# Side-chain replacements in a minibinder for a PsbP C-terminal domain-containing protein

The target was a PsbP C-terminal domain-containing protein from Pseudomonadota, possibly a single domain of it. Every structure and outcome here was computed, and none was measured.

Target sequence: MRKLIHALLLTLFMAGCAPWSAVDPNSRLIRVKGDYSLEAPNGWVRRNYDVYDVFLSRDGPLLNFIAIDREKHDRELPRTKRKTSAGLLPQEVAELVIAEQKAVDSRGSFTVLSNQPAMLGGKPAVRVHTRWKIERGLPIERLTYSLVDQKGRLAFIYEAPGLVYFPKALADFEAAMKTVVFQ

Starting design: MKKLILKKFINQLKRRLKEVIEESRKNGKSPFDIYDNAMKVLREYIKAYKAIIGDEDDIKELEEDGISFIIAMMEKIPKEDEEKEKEKEQ

Co-folded model of the target and the binder:
Amino acid sequence: MRKLIHALLLTLFMAGCAPWSAVDPNSRLIRVKGDYSLEAPNGWVRRNYDVYDVFLSRDGPLLNFIAIDREKHDRELPRTKRKTSAGLLPQEVAELVIAEQKAVDSRGSFTVLSNQPAMLGGKPAVRVHTRWKIERGLPIERLTYSLVDQKGRLAFIYEAPGLVYFPKALADFEAAMKTVVFQ
Amino acid sequence: MKKLILKKFINQLKRRLKEVIEESRKNGKSPFDIYDNAMKVLREYIKAYKAIIGDEDDIKELEEDGISFIIAMMEKIPKEDEEKEKEKEQ
């Protein structure tokens, strides 16, 4: 029923403010107070107000984006209604992420391309690469770094249509992930 | 009985999206402004369809069709512009 709440590119608009700001090439550091920092890729544009803590795009939000989402453990995942806990192993986190993403796909096209342990800012995480198709057979690919800690669950998401746009900016995302520092 | 109403709504949405995207490009709007304008239209159509029909499966199909159409419009036009610019520089 609410399968598309976090579907493709759900964004909020704020009246009276410019919705996008170019990443300053001389100061690319993004700080989320009390949580983490990262260096945004050069040439990307940041959404000023969104449901995500950080939302960036290079070629337009439907052609690629990076999104970062922190949620408390007591908040249900919207589709599966499951919750995370601080004690989950990385592979248990991966299973929750995959199940939640699979629920977006109503066409039976969801595929896990890879599911690997990873380190993000010195914390254990999982790196999950998924793909599904939307109307007209358009493939959407998503690469997610996910972890849990005492604050909750945290996901770093790169998403783009497949074939052309997903590989185009993937290196920018991976470089940004290497810069993540937790507080 | 069939999804004829939904099909007509999707067709009207696509016409309006094409108009908005083409006008925005003609006016020199950035790709980010074009996407914001297009998404605003899509949300208005979703809201209107929800108020009249209220079928949530139809809403998902309408949203996916609209998003896929916007992506197709943006991929096609930017690639053609890039090719013409490259030809000019040669």

The starting design, a helical minibinder of 90 residues, had no reliably predicted position on the target. Each variant was built on and compared with the best design so far, called the parent. Replacements always refer to the binder.

## 1. Ile71Gln/Lys79His

Both positions lay in helix 3, with no assignable contacts. Computed binding went down, and the parent was kept. The variant also lacked a dependable placement, leaving no structural explanation.

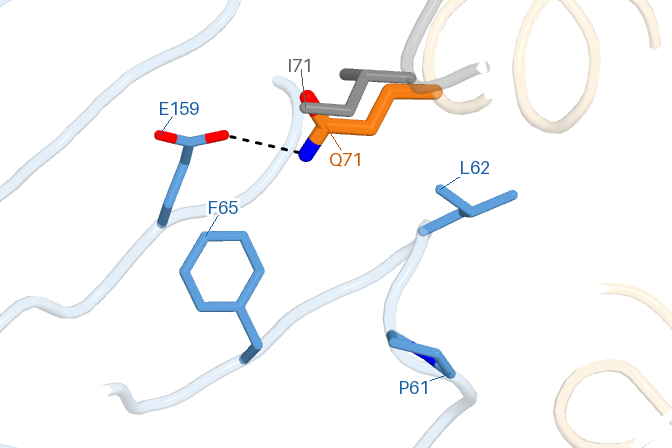
Ile71Gln near target Pro61, Leu62, Phe65 and Glu159, with the old binder laid onto the new pose (old side chain gray, new orange, target residues blue). The close-ups each come from a single predicted structure, whose polar contacts are dashed; the text goes by what most predictions agree on, which may be fewer bonds.

## 2. Phe32Gln/Lys60Leu

Phe32 in helix 2 and Lys60 in helix 3 likewise had no known partners. The pair lowered computed binding and was dropped. Docking remained uncertain, so contacts could not explain the loss.

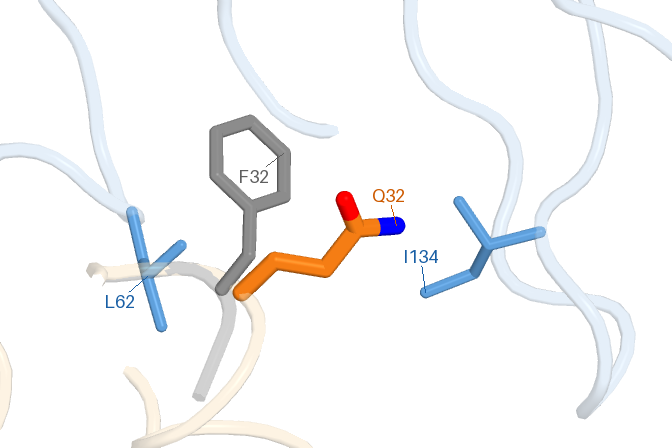
Phe32Gln near target Leu62 and Ile134, with the old binder laid onto the new pose.

## 3. Tyr35His/Glu56Pro/Ala72Glu

Tyr35 sat in helix 2 and the other two in helix 3, all without established contacts. Computed binding went up, and this variant became the parent.

The binder now had a defined position. His35 lay against the target loop at Gly60, Pro61 and Leu62 and hydrogen-bonded to the Leu62 backbone, while Pro56 and Glu72 made no consistent contact. A compact ring with polar nitrogens plausibly suits an exposed backbone, although His35 was never tested alone.

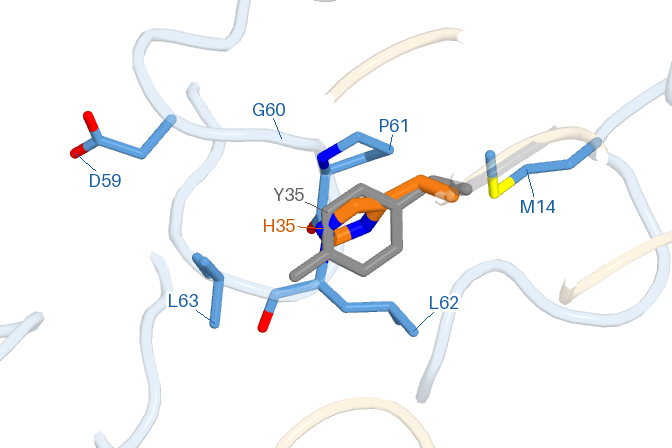
Tyr35His with target Met14 and Asp59 through Leu63.

## 4. Glu63Ile/Asp65Glu

In helix 3, Glu63 had no steady partner. Asp65 formed a salt bridge with target Arg136 but also pressed against the like-charged Glu135. Computed binding rose, and both replacements were carried forward.

The binder shifted. Ile63 still had no steady partner, and Glu65 stayed near Glu135 without the salt bridge. Binder Met74 gained a backbone hydrogen bond to target Tyr165, and binder Glu75 reached Val164, while some helix 2 contacts were lost. The benefit may have come from this reseating.

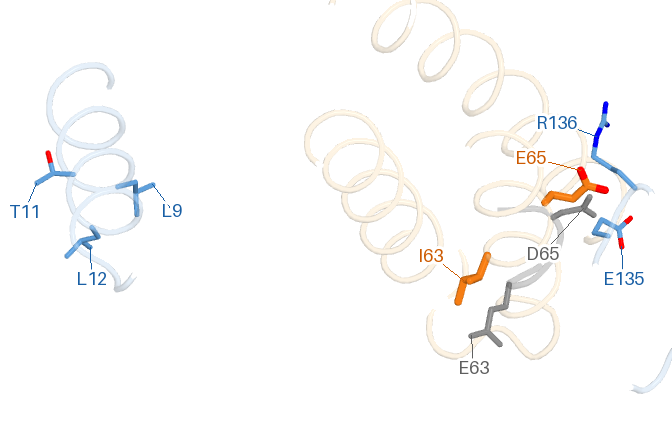
Asp65Glu and Glu63Ile with target Leu9, Thr11, Leu12, Glu135 and Arg136.

## 5. Phe32Met/Glu72Asn

Phe32 rested on target Trp20, Val45, Asp59 and Gly60, and Glu72 by now formed a salt bridge with target Arg136. Computed binding held level, so the parent stayed.

Met32 covered much the same patch, exchanging Val45 for Ser57, and Asn72 made no steady contact. The binder moved, and its Glu61 paired with Arg136, perhaps making up for the lost bridge.

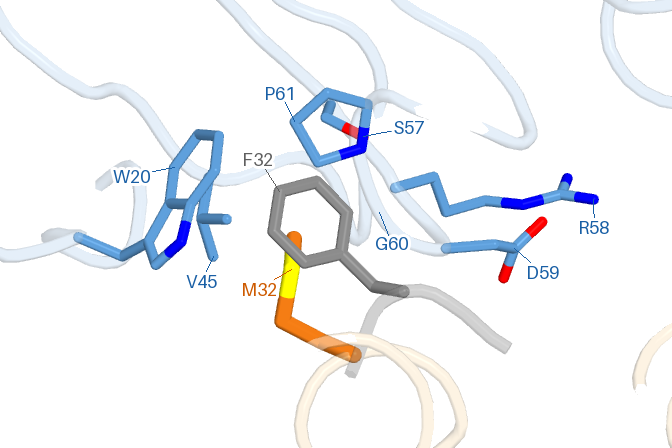
Phe32Met with target Trp20, Val45 and Ser57 through Pro61.

## 6. Phe32Leu/Met74Gln

Phe32 occupied the Trp20 patch, while Met74 in helix 3 touched target Leu63 and made its backbone bond to Tyr165. Computed binding fell, and the variant was set aside.

It could no longer be placed reliably. Branched leucine may have fitted worse than phenylalanine or methionine, or polar glutamine may have suited Leu63 poorly; the two effects could not be separated.

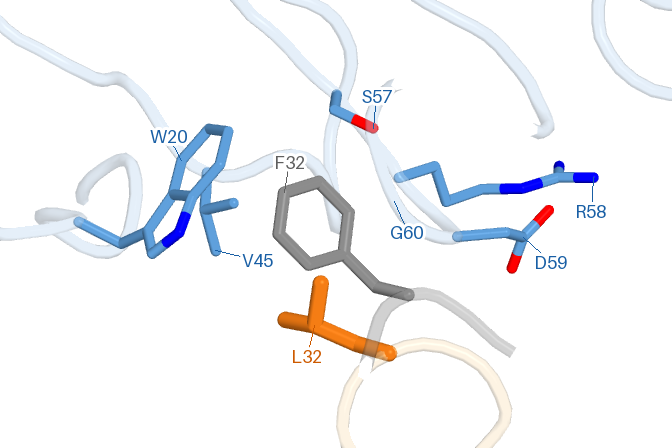
Phe32Leu with target Trp20, Val45 and Ser57 through Gly60.

## 7. Pro31Thr

Pro31 in helix 2 leaned on target Asp59. With threonine there, computed binding went up sharply, giving a new parent.

Thr31 kept that contact, and the gains appeared elsewhere: binder Ile63 and Ile67 met target Leu9, and binder Glu75 hydrogen-bonded to the Val164 backbone. Removing proline's rigid ring may have let the helices settle better, since the local contact did not explain so large an effect.

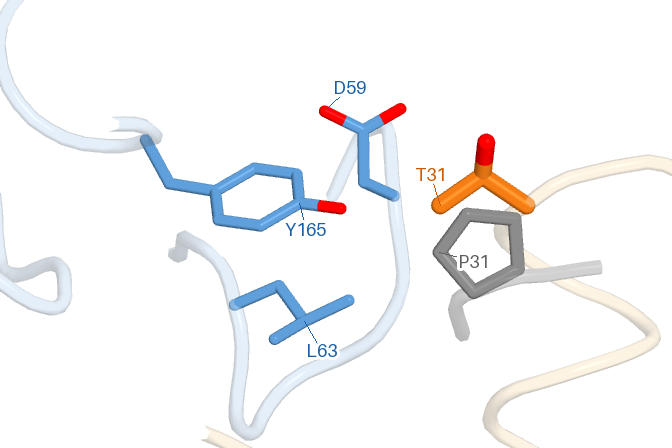
Pro31Thr with target Asp59, Leu63 and Tyr165.

## 8. Glu75Leu

Glu75 in helix 3 lay along target Leu163, Val164 and Tyr165, hydrogen-bonding to the backbone of Leu163 and Val164. Leucine sent computed binding down and was not kept.

Leu75 touched the same residues but could not form those bonds. Binder Pro78 also lost Val164 and Tyr165, and binder Ile63 lost Leu9. Despite its hydrophobic side chains, this target loop apparently needed a hydrogen-bond acceptor for its backbone.

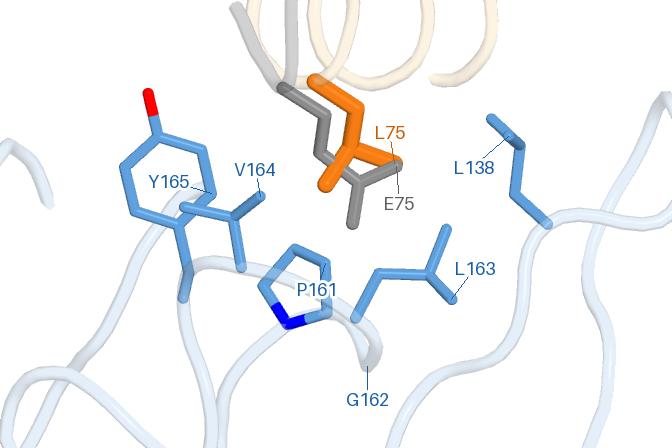
Glu75Leu with target Leu138 and Pro161 through Tyr165.

## 9. Arg43Asp/Lys60Ser

Arg43 in helix 2 touched target Leu12, and Lys60 in helix 3 touched target Lys3. Computed binding dropped steeply, and the parent remained.

No trustworthy placement survived. Both replacements shortened long side chains and removed positive charge, so lost packing or altered electrostatics could have been responsible, at either position.

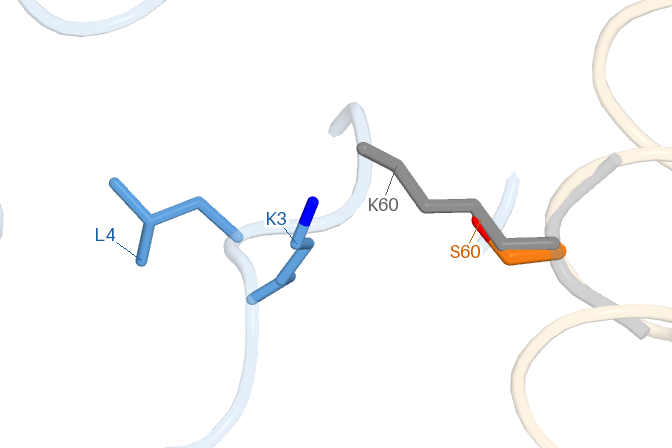
Lys60Ser near target Lys3 and Leu4, with the variant laid onto the earlier design's pose.

## 10. Arg43Lys

Arg43, still against target Leu12, was now replaced alone. Computed binding was essentially unchanged, and arginine was retained.

Lys43 only grazed target Leu12, Ala15 and Gly16, suggesting that another long, positive side chain could serve. Binder Glu75 lost its bonds to the target backbone without evident cost, a caution against attributing the Glu75Leu result to those bonds alone.

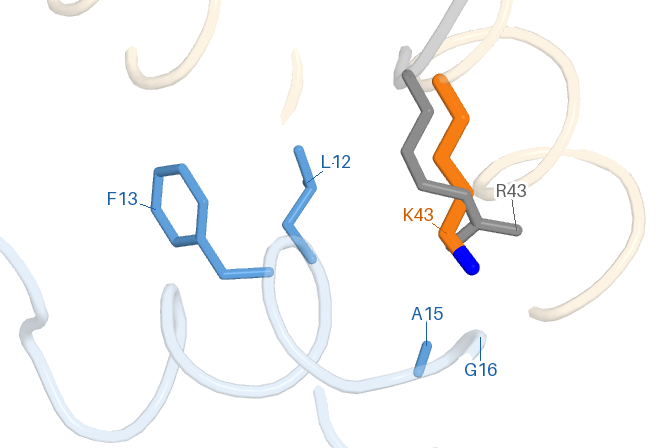
Arg43Lys with target Leu12, Phe13, Ala15 and Gly16.

## 11. Glu64Lys/Ile70Phe

In helix 3, Glu64 sat close to the like-charged target Glu135, and Ile70 touched target Leu62. Up went computed binding, and the variant took over as parent.

Lys64 rested against Glu135, and Phe70 spanned target Leu62 and Leu63. Binder Phe32 regained Ser57 and Arg58 and binder Met39 reached Phe13, though contacts with Leu9 were lost. Relief of charge repulsion and broader hydrophobic cover were both plausible causes.

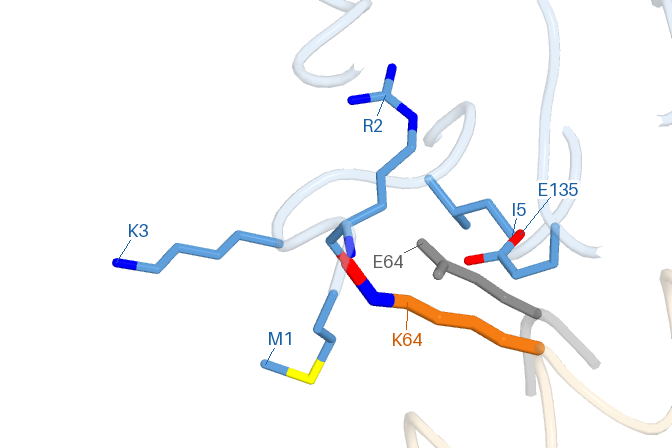
Glu64Lys with target Met1, Arg2, Lys3, Ile5 and Glu135.

## 12. Phe69Ile/Phe70Ile

In helix 3, Phe69 just brushed target Arg136, while Phe70 covered Leu62 and Leu63. Computed binding hardly moved, and the parent stood.

Ile69 settled against Arg136, and Ile70 touched only Leu62, with binder His35 picking up Leu63. Undoing Ile70Phe without penalty pointed to Lys64 as the likelier source of the preceding gain, although Ile69 might have compensated.

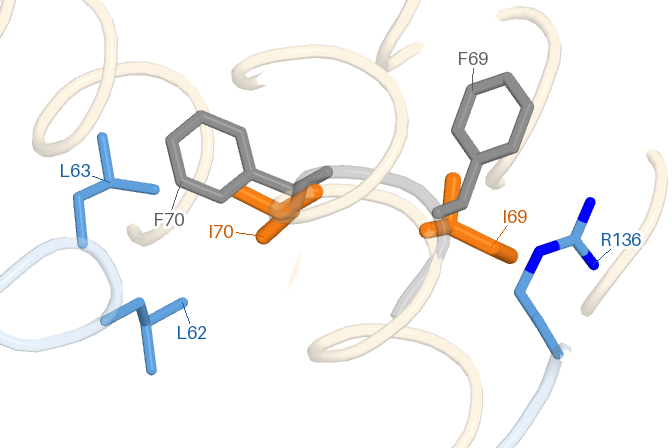
Phe70Ile and Phe69Ile with target Leu62, Leu63 and Arg136.

## 13. Leu6Met/Ser68Ala

Leu6 in helix 1 had no steady target contact, and Ser68 in helix 3 sat against target Glu135 and Arg136. The pair left computed binding where it was and was not adopted.

Met6 still lacked a partner, and Ala68 kept both neighbors. The serine hydroxyl therefore seemed dispensable.

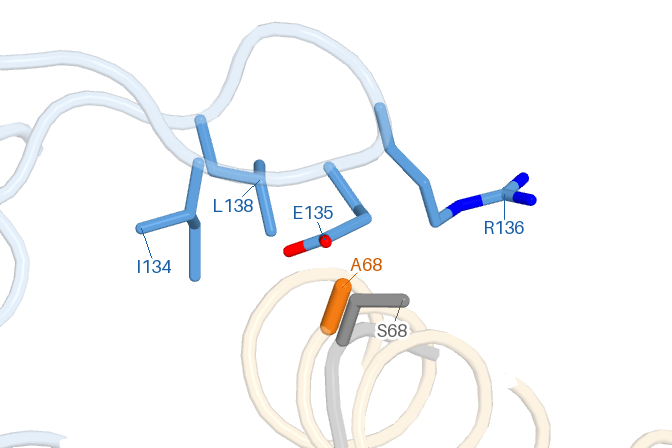
Ser68Ala with target Ile134, Glu135, Arg136 and Leu138.

## 14. Lys14Gln/Ile63Leu

Lys14 in helix 1 lay near the like-charged target Arg136, and Ile63 touched target Leu10. No real change in computed binding followed, so the parent was kept.

Gln14 removed the charge opposition and skimmed Arg136, while Leu63 met target Leu9 and Leu12. Binder Met39, Leu42 and Arg43 lost Phe13, which may have offset any benefit.

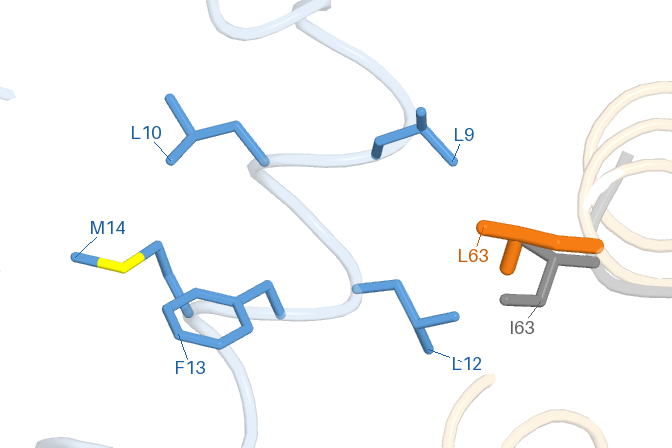
Ile63Leu with target Leu9, Leu10, Leu12, Phe13 and Met14.

## 15. Glu72Asn

Glu72 formed a salt bridge with target Arg136 and touched Leu138. Computed binding stayed about the same, and glutamate remained.

Asn72 contacted both residues without the charge pair. The bridge probably contributed little, consistent with variant 5.

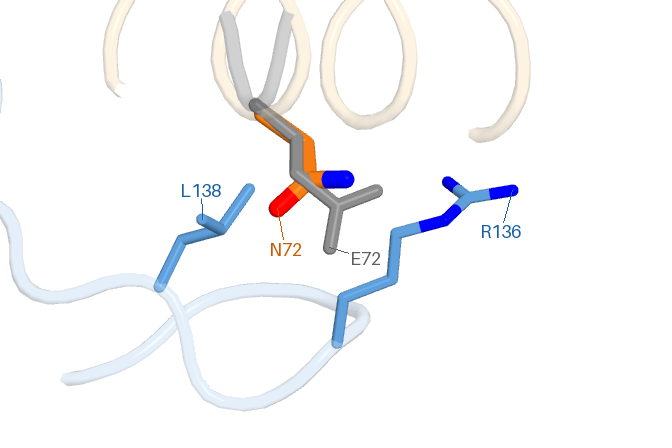
Glu72Asn with target Arg136 and Leu138.

## 16. Met39Leu

Met39 in helix 2 touched target Phe13 and Leu62. Leucine made no appreciable difference to computed binding and was not carried forward.

Leu39 kept both contacts, suggesting that either medium-sized hydrophobic side chain could fill the space.

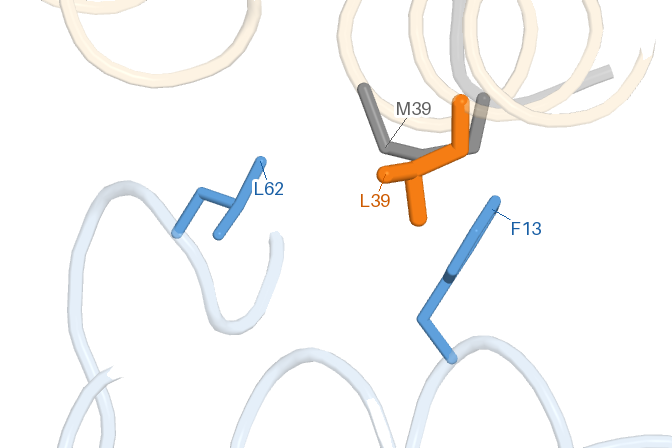
Met39Leu with target Phe13 and Leu62.

## The best design

Variant 11 was the best overall, with a confidently modelled interface and computed binding far above the start. It carried Pro31Thr/Tyr35His/Glu56Pro/Glu63Ile/Glu64Lys/Asp65Glu/Ile70Phe/Ala72Glu.

Final sequence: MKKLILKKFINQLKRRLKEVIEESRKNGKSTFDIHDNAMKVLREYIKAYKAIIGDPDDIKELIKEGISFFIEMMEKIPKEDEEKEKEKEQ

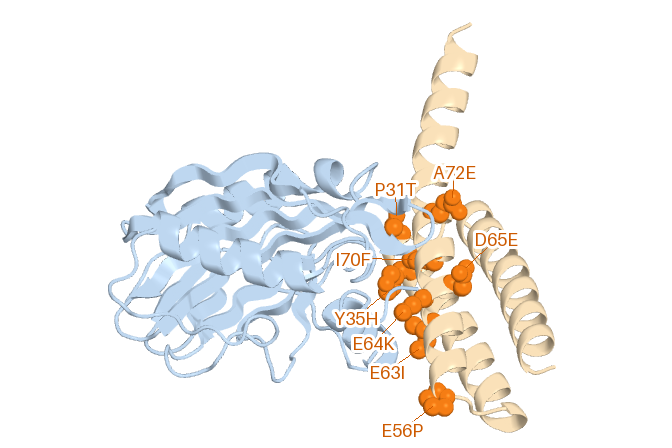
The whole final complex, with the target pale blue, the binder pale orange and side chains that differ from the start as orange spheres.

## What the predictions favor against this target

The modelled interface ran along binder helices 2 and 3, centered on the target loop from Asp59 to Leu63. In helix 2, the predictions favored threonine over proline at 31, the clearest single gain. The best design paired it with Phe32 on the Trp20 patch and His35 at the Leu62 backbone. Methionine or leucine served at 39, beside Leu42 and Ile46 on target Phe13, and arginine or lysine served at 43.

In helix 3, hydrophobic side chains at 67, 70, 71 and 74 covered target Leu62, Leu63, Leu138, Pro161 and Tyr165. Glutamate was favored over leucine at 75, facing the Leu163 and Val164 backbone. Lysine appeared preferable to glutamate at 64, beside target Glu135. A small residue sufficed at 68, and the salt bridge from 72 was optional.

The predictions argued most directly against proline at 31 and leucine at 75. Arg43Asp/Lys60Ser and Phe32Leu/Met74Gln were also combinations to avoid, as both cost the binder its defined position, though no individual replacement could be blamed.